Mutational analysis of a minibinder against a nuclear transport factor 2 family protein

The target was a nuclear transport factor 2 family protein from Roseobacteraceae.

Target sequence: MMALFKGLGAKATAAGVGFAMLVAAHSAAADEVSDAKGLVESFYTNLIAENYPPMINMFMPAATAVYTTKYGYGIPDDVFNFTAEEVKEYADMEIPEEYLEYFKGYEELGRDFEILDAKKTGDSVTVTGRVTEDYKLETYKGQNIQTDTFVIKFPYEQPLIASYSGVATFK

Starting binder sequence: MRRRELARKRIQEQFENIYQRILNYFEKRGGKISKKILAHIIFAFRKFYRFFGVFPPVLIKKILRLFRR

In silico complex, binder last:
Amino acid sequence: MMALFKGLGAKATAAGVGFAMLVAAHSAAADEVSDAKGLVESFYTNLIAENYPPMINMFMPAATAVYTTKYGYGIPDDVFNFTAEEVKEYADMEIPEEYLEYFKGYEELGRDFEILDAKKTGDSVTVTGRVTEDYKLETYKGQNIQTDTFVIKFPYEQPLIASYSGVATFK
Amino acid sequence: MRRRELARKRIQEQFENIYQRILNYFEKRGGKISKKILAHIIFAFRKFYRFFGVFPPVLIKKILRLFRR
């Protein structure tokens, strides 16, 4: 049963150690869930601020990512596969001045995020979250709703994104 | 230098292929798509440009023409 078998106080000690081990395992899993939620909250805080360079460091080097845009209305879905390294190439890129005219009349009305769920499965924590962006283009208001799934792993006991899948819809 | 150019081209080609399908869809539908939906697409183009630094100028100009007609 356990190597905590020192004398007969060991039986009471073994029961106490067994309970402490169960409590410690539960606390470690809760710490990982809390750490994974914290990573995703930091990801969203940077996303909302359009501060992309720190977000790249949140990914494992081999992380895969898929971003799907569903326009509805019979318009084909966009399914875009990329890696963190590909996003890294553009993380601090400025919009060229000739492109600013294309977005003339665009206004950001508000951005918010919410953690929907965080659950440990095996050696990973799966976090789901949602970003809501309210915008206006001239007089036409819209809302983009991005629902994301993050698989978080703990190499070297630090949370990193091992995979990302996001789906964006509009209202 | 050259590695950055290749990464940029790979992302831009994927983006362009996606938007070519959208463009073909619009051409079949003509001007029947509401301006609110066009605004959603313009938002998505801006969001993708901010993430990936690529922009299909022919496609966005066509969408803007429909939006501002």

All structures and effects on binding described here were computed, and none was measured.

The first variant of the starting binder, arginine 21 to lysine with phenylalanine 43 to leucine, was predicted to weaken binding greatly. Arg21 had hydrogen-bonded to the backbone of target Asp77, and Phe43 had rested against target Tyr106, Glu133, Tyr135, Asn144 and Phe170. The variant could not be placed reliably on the target. Leucine may have filled this largely aromatic pocket poorly, but the mutations were not tested separately. The starting design remained the template, the best design so far.

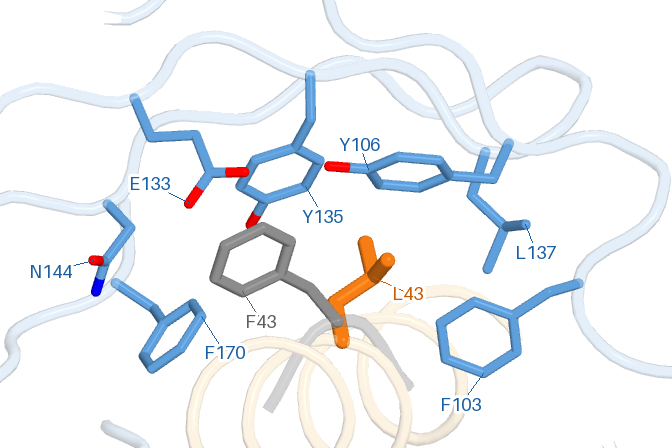
Phenylalanine 43 to leucine near target Tyr106, Tyr135 and Phe170, with the old side chain gray, the new one orange and target residues blue. Here and below, any dashes link polar atoms that lie close in one sampled model; the text follows the consensus of the predictions, so the two can differ.

With phenylalanine 26 to tryptophan, the binder was expected to bind less avidly. Neither ring touched the target consistently. Binder Arg21 gained a salt bridge to target Asp78, and binder Lys61 a hydrogen bond to target Tyr102, so the contacts did not explain the decline.

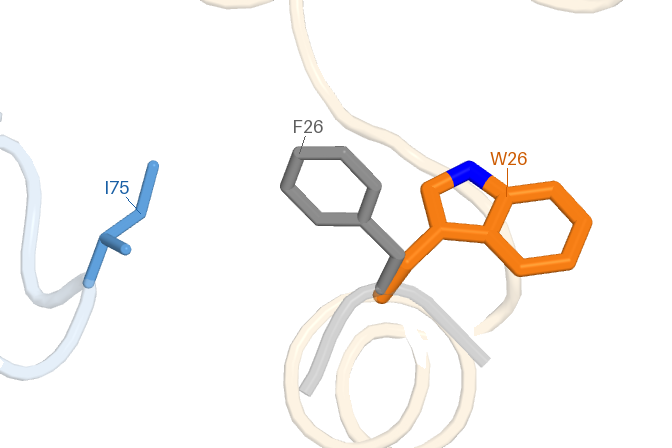
Phenylalanine 26 to tryptophan, with target Ile75.

The next variant carried alanine 44 to glutamate, which helped predicted binding. In the binder's second helix, Ala44 had touched only target Tyr71. Glutamate kept that contact and reached target Thr69, forming a hydrogen bond. The longer side chain probably paired its carboxylate with a hydroxyl beyond alanine's reach, although contacts elsewhere also shifted. This variant became the template.

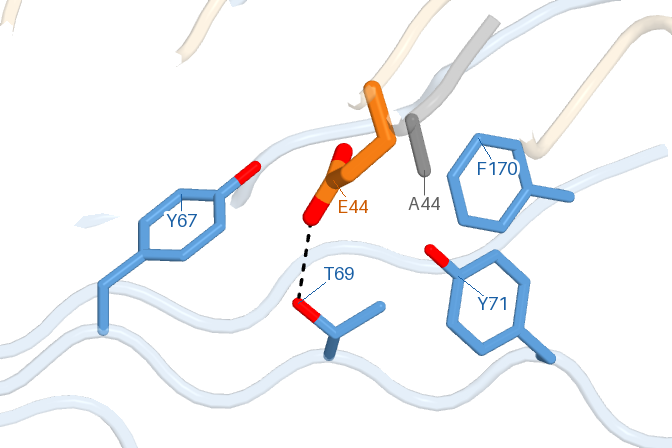
Alanine 44 to glutamate, with target Tyr67, Thr69 and Tyr71.

Mutating glutamine 14 to lysine weakened modelled binding. In the first helix, Gln14 had lain against target Phe80 and Asn81 and hydrogen-bonded to the latter's backbone. Lysine kept the bond and added a salt bridge to target Glu86, but stopped packing against Asn81, while binder Ile11 lost target Phe82. The new charge pair apparently did not compensate for the altered fit.

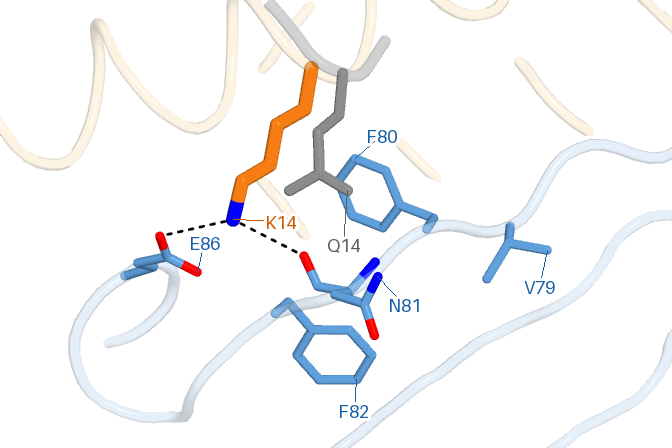
Glutamine 14 to lysine, with target Phe80, Asn81 and Glu86.

With lysine 47 to serine and tyrosine 49 to isoleucine, the binder was predicted to bind far less avidly. Lys47 had formed a salt bridge to target Glu133 and a hydrogen bond to target Gln146, while Tyr49 had covered the target loop from Met93 to Pro96. No dependable complex emerged. Serine lacks lysine's reach and charge, and isoleucine lacks a broad ring, so either could have been responsible.

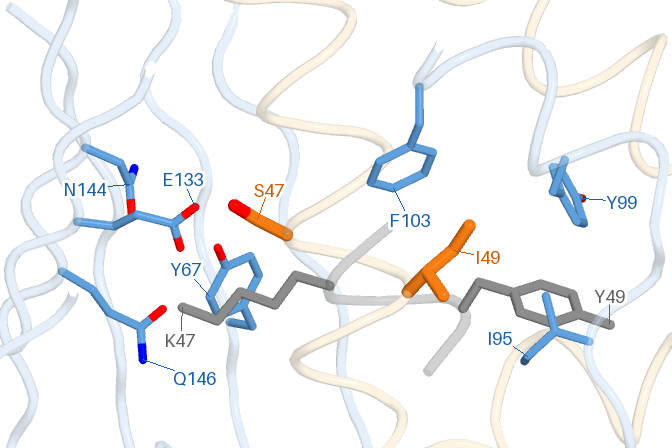
Tyrosine 49 to isoleucine and lysine 47 to serine, with target Ile95, Glu133 and Gln146.

Another variant introduced isoleucine 37 to methionine, which hurt computed binding. Methionine preserved isoleucine's contact with target Tyr73 and added target Ile75. Farther along the helix, however, binder Ile42 lost target Leu137 and binder Arg46 stopped packing against target Glu108, suggesting that the longer side chain shifted the helix.

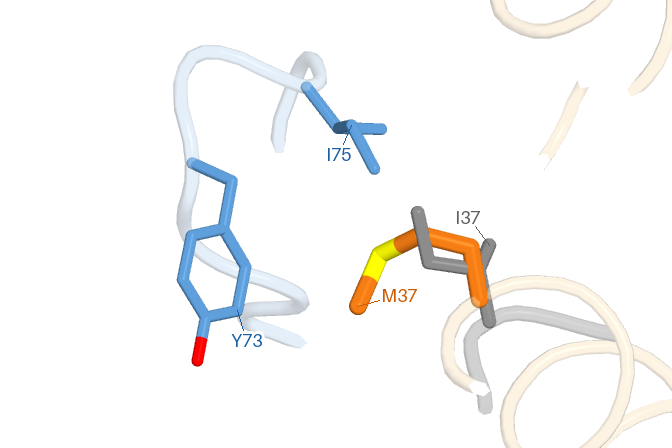
Isoleucine 37 to methionine, with target Tyr73 and Ile75.

Combining isoleucine 42 to glutamine with phenylalanine 52 to histidine sharply weakened predicted binding. Ile42 had sat against target Phe103, Tyr106 and Leu137, and Phe52 against target Phe80, Phe82 and Val87. The variant's position on the target was uncertain. Both mutations put polar groups into hydrophobic patches, where shedding water was probably costly.

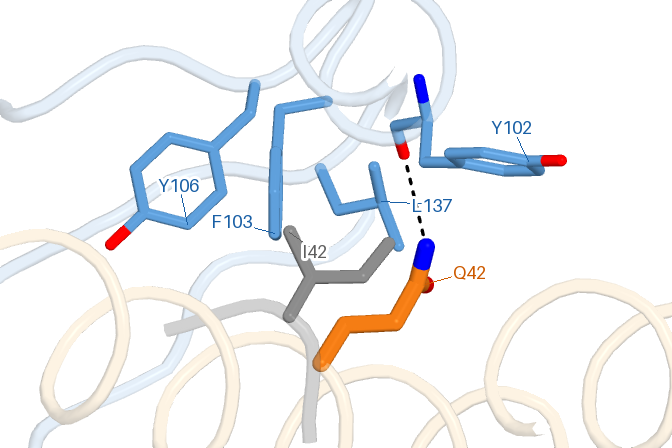
Isoleucine 42 to glutamine, with target Phe103, Tyr106 and Leu137.

With lysine 36 to glutamate and glycine 53 to leucine, much less avid binding was expected. Lys36 had leaned on target Tyr73, and Gly53, in a binder loop, had only grazed target Tyr90 and Met93. No reliable binding mode was found. The charge reversal may have suited this acidic target poorly, or leucine may have strained a turn that needed glycine.

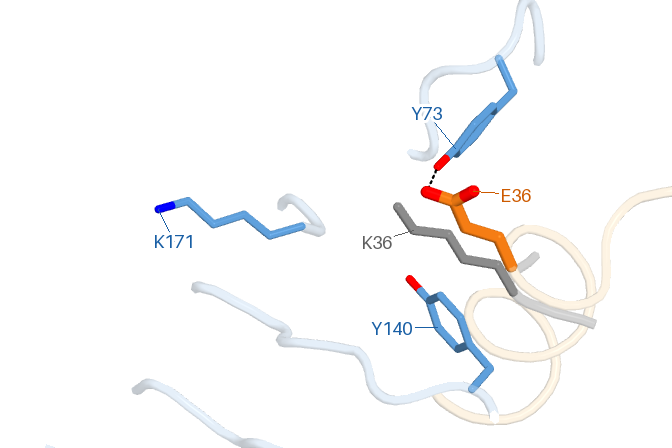
Lysine 36 to glutamate, with target Tyr73, Tyr140 and Lys171.

The following variant combined alanine 7 to phenylalanine, alanine 39 to tyrosine and arginine 46 to histidine. It hurt predicted binding severely. Ala7 had sat against target Glu86, Ala39 against target Tyr135 and Leu137, and Arg46 had formed salt bridges to target Glu50 and Glu108. The modelled complex was unreliable. Large rings may have crowded the alanine sites, and the shorter, mostly neutral histidine was unlikely to replace arginine's charge pairing.

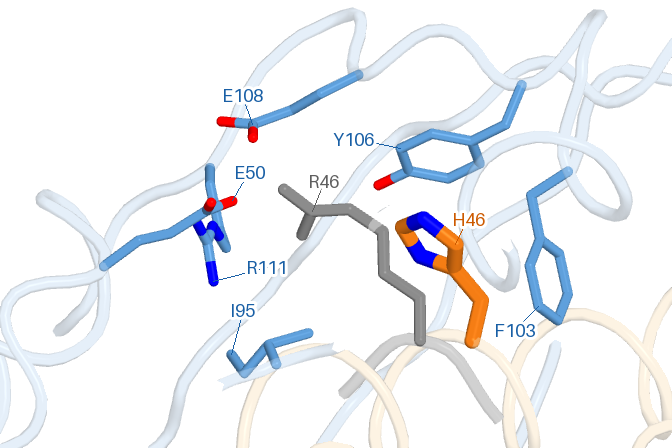
Arginine 46 to histidine, with target Glu50, Glu108 and Arg111.

Together, phenylalanine 15 to valine, isoleucine 42 to leucine and phenylalanine 43 to histidine improved modelled binding. Val15 still touched target Phe80, and Leu42 kept isoleucine's hydrophobic partners. His43 gave up target Phe170 and added hydrogen bonds to target Tyr106 and Glu133. A polar ring plausibly suited this pocket by both packing and bonding, although no mutation could be credited alone. All three entered the template.

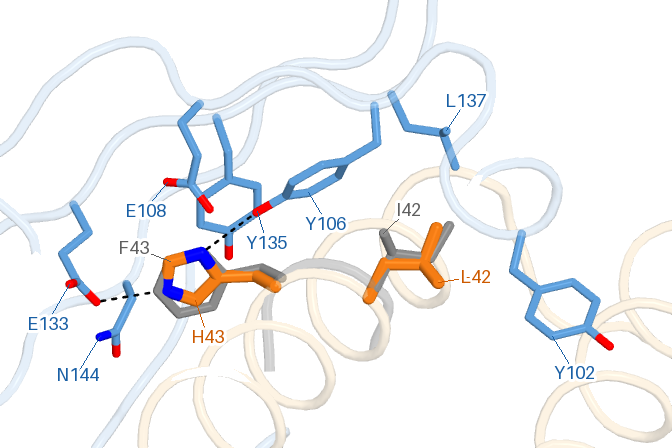
Phenylalanine 43 to histidine and isoleucine 42 to leucine, with target Tyr106, Glu133, Tyr135 and Leu137.

With arginine 10 to leucine, tyrosine 25 to isoleucine and arginine 50 to lysine, the binder was predicted to bind less avidly. Leu10 lost the salt bridge to target Glu86, and Ile25 lost the hydrogen bonds to the backbone of target Tyr73 and Gly74. Lys50 still paired with target Glu50, but lost the salt bridge to target Asp92 and the bond to the backbone of target Met93. Any of these polar losses could have contributed.

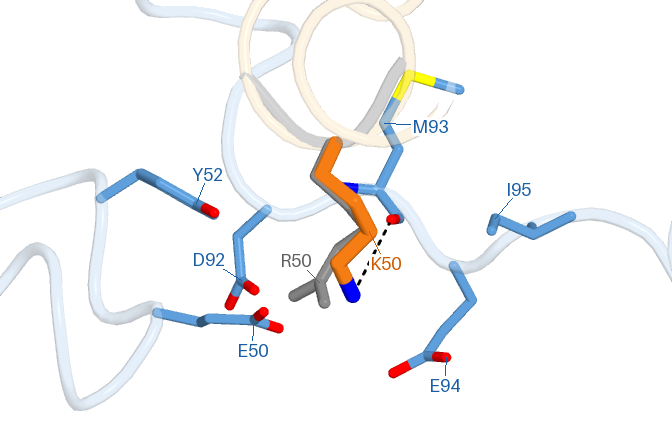
Arginine 50 to lysine, with target Glu50, Asp92 and Met93.

The next mutation, arginine 4 to lysine, left computed binding essentially unchanged. Both residues packed against target Glu89 and formed a salt bridge with it, suggesting that either positive side chain sufficed. The template kept arginine.

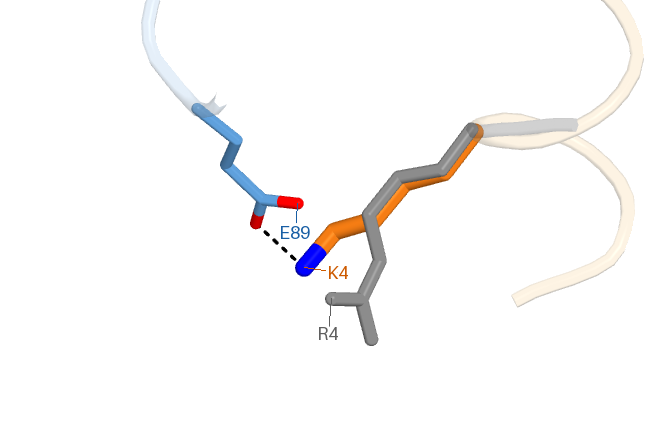
Arginine 4 to lysine, with target Glu89.

Mutating isoleucine 18 to lysine improved predicted binding. Isoleucine had lain against target Asp78 and Phe80. Lysine gave up Phe80 but formed a salt bridge to Asp78 and a hydrogen bond to target Thr69. Its amine probably complemented these polar groups as a hydrocarbon could not. The mutation was carried forward.

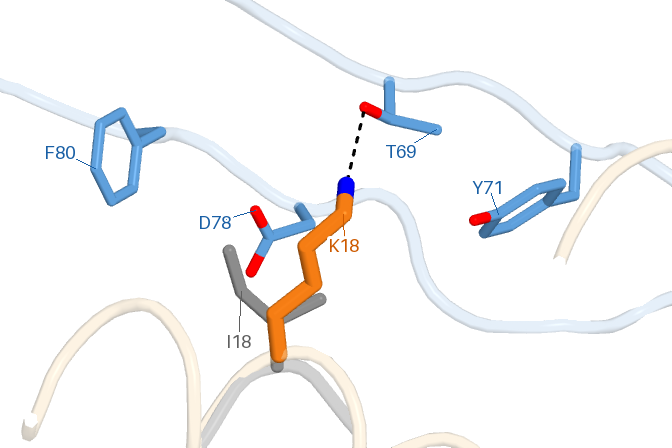
Isoleucine 18 to lysine, with target Thr69, Asp78 and Phe80.

With lysine 35 to proline and phenylalanine 45 to valine, the binder was expected to bind more avidly. Pro35 kept target Tyr140 but lost target Leu137 and the salt bridge to target Glu138. Val45, like phenylalanine, touched target Phe103. Binder His40 gained target Gly142, and binder Arg50 added a backbone hydrogen bond with target Met93. Proline may have steadied the start of the second helix, or valine may have let it settle better; the contacts gave no clear answer. Both joined the template.

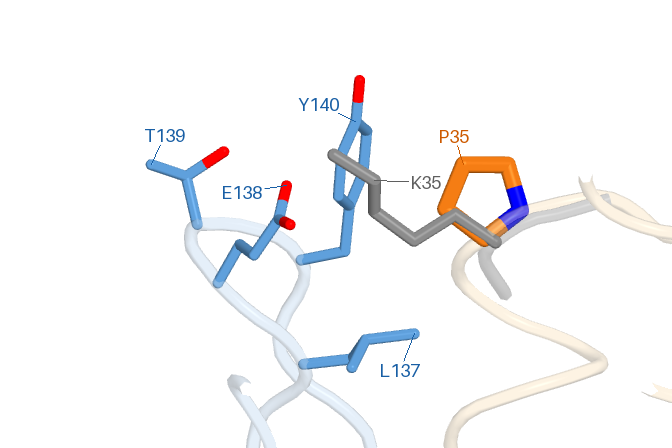
Lysine 35 to proline, with target Leu137, Glu138 and Tyr140.

A further variant carried arginine 10 to lysine, phenylalanine 48 to leucine and leucine 64 to glutamate. It hurt modelled binding. Lys10 retained the salt bridge to target Glu86 but lost the bond to the backbone of target Asn81. Leu48 no longer reached target Tyr67 and Phe80, and Glu64, in the third helix, scarcely met target Tyr102, against which leucine had packed. Reduced cover of these aromatic residues was a plausible cause.

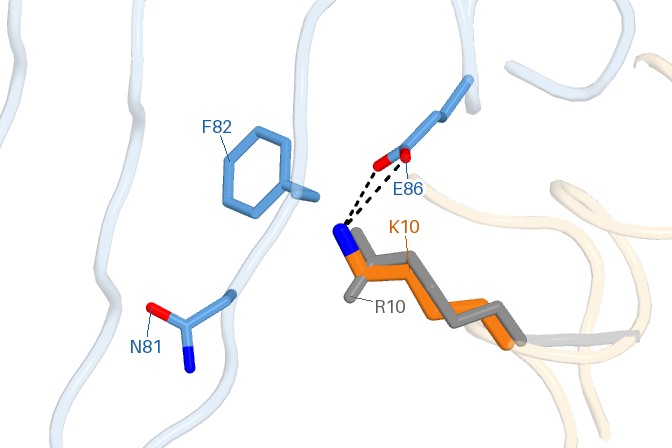
Arginine 10 to lysine, with target Asn81 and Glu86.

On its own, arginine 50 to lysine had no appreciable effect on predicted binding and was not adopted. Lysine lost the salt bridge to target Asp92 but kept the one to target Glu50, along with the backbone-to-backbone bonds to target Asp92 and Met93. This suggested that the earlier decline involving this mutation owed more to binder positions 10 and 25.

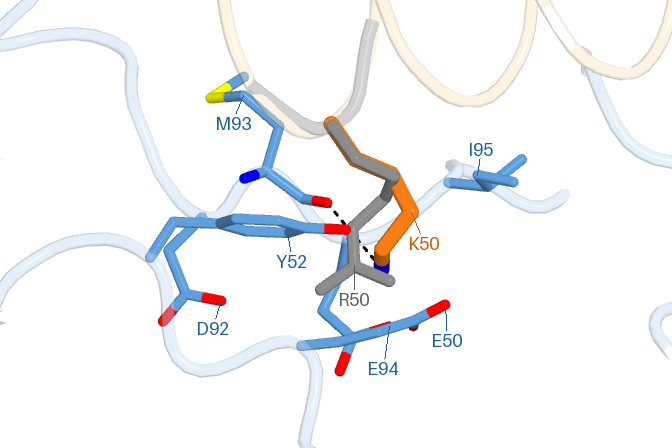
Arginine 50 to lysine, with target Glu50, Tyr52 and Asp92.

With isoleucine 37 to threonine and proline 57 to lysine, the binder was expected to bind much as before. Thr37 lost target Tyr73 and only brushed target Ile75, while Lys57 lay against target Tyr99 and Tyr102 as proline had. A new hydrogen bond from binder Glu44 to target Tyr71 may have offset the lost packing. The template was unchanged.

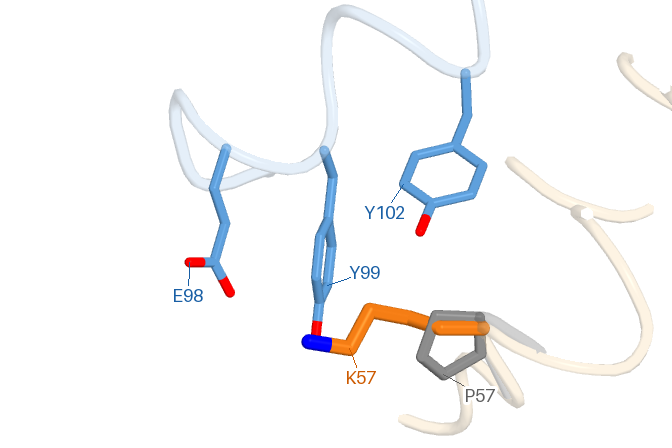
Proline 57 to lysine, with target Tyr99 and Tyr102.

The next variant paired valine 15 to phenylalanine with proline 57 to isoleucine, and it hurt computed binding. Ile57 kept both target tyrosines, but the restored Phe15 made less contact with target Phe80 than valine had, and binder Arg50 lost its backbone-to-backbone bond with target Met93. The larger ring may have fitted poorly, although an effect of isoleucine could not be excluded.

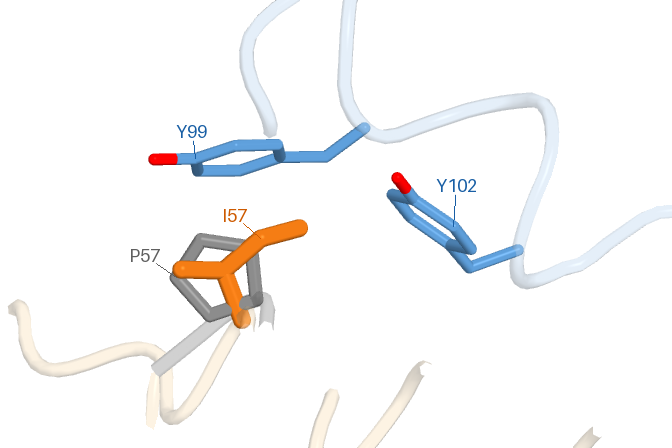
Proline 57 to isoleucine, with target Tyr99 and Tyr102.

Combining arginine 4 to lysine, histidine 40 to leucine and arginine 50 to lysine had little effect on predicted binding. Lys4 still paired with target Glu89. Leu40 kept target Tyr71 and Phe170 but lost the hydrogen bond to target Tyr135, and Lys50 retained only target Tyr52. Binder Lys18 gained a bond to target Tyr71, and binder His43 reached target Asn144 and Phe170, perhaps compensating. The variant was not adopted.

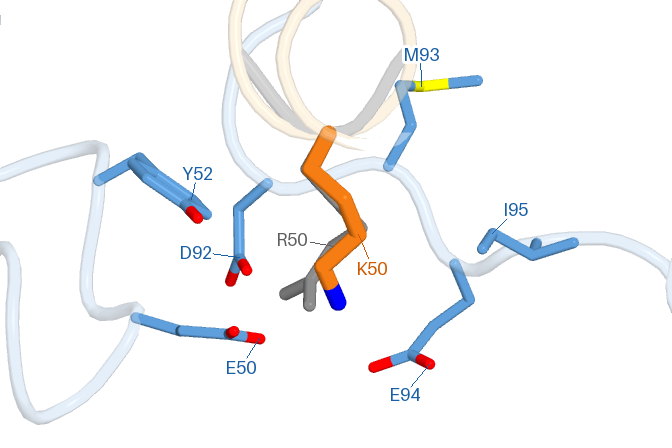
Arginine 50 to lysine, with target Glu50, Tyr52 and Asp92.

The best design was therefore the template carrying Val15, Lys18, Pro35, Leu42, His43, Glu44 and Val45. Its interface was modelled with confidence, and its predicted binding far exceeded that of the starting design.

Final binder sequence: MRRRELARKRIQEQVENKYQRILNYFEKRGGKISPKILAHILHEVRKFYRFFGVFPPVLIKKILRLFRR

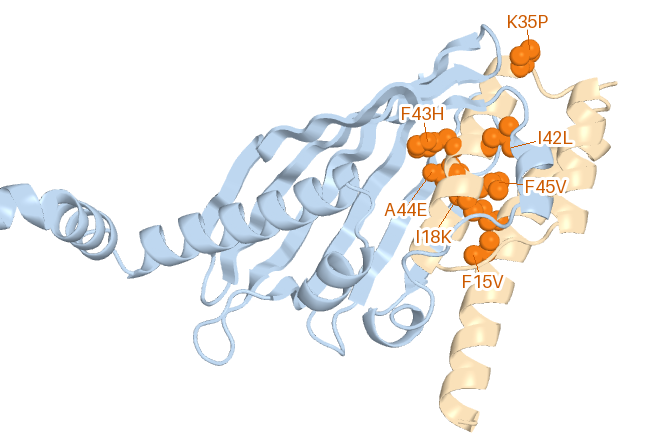
The final complex, with the target pale blue, the binder pale orange and side chains that differ from the start as orange spheres.

Overall, the predictions favored a binder whose second helix carried most of the interface, with polar side chains placed where the target offered partners. The clearest preferences were glutamate at binder position 44, bonding to target Tyr67 and Thr69, and lysine at 18, pairing with target Asp78 and Thr69. Evidence from combined mutations supported histidine at 43 against target Tyr106 and Glu133, proline at 35, and aliphatic residues at 15, 42 and 45 against target Phe80 and Phe103. It also favored retaining binder Arg10, Arg46 and Lys47 opposite target glutamates, Tyr25, Phe48, Tyr49 and Phe52 for aromatic packing, and Leu64 against target Tyr102. Binder positions 4 and 50 accepted either arginine or lysine.

The predictions disfavored tryptophan at binder position 26, methionine at 37 and lysine at 14. The largest predicted losses came from combinations that included polar residues in hydrophobic patches, shortened or reversed positive side chains, or bulky replacements for alanine and glycine.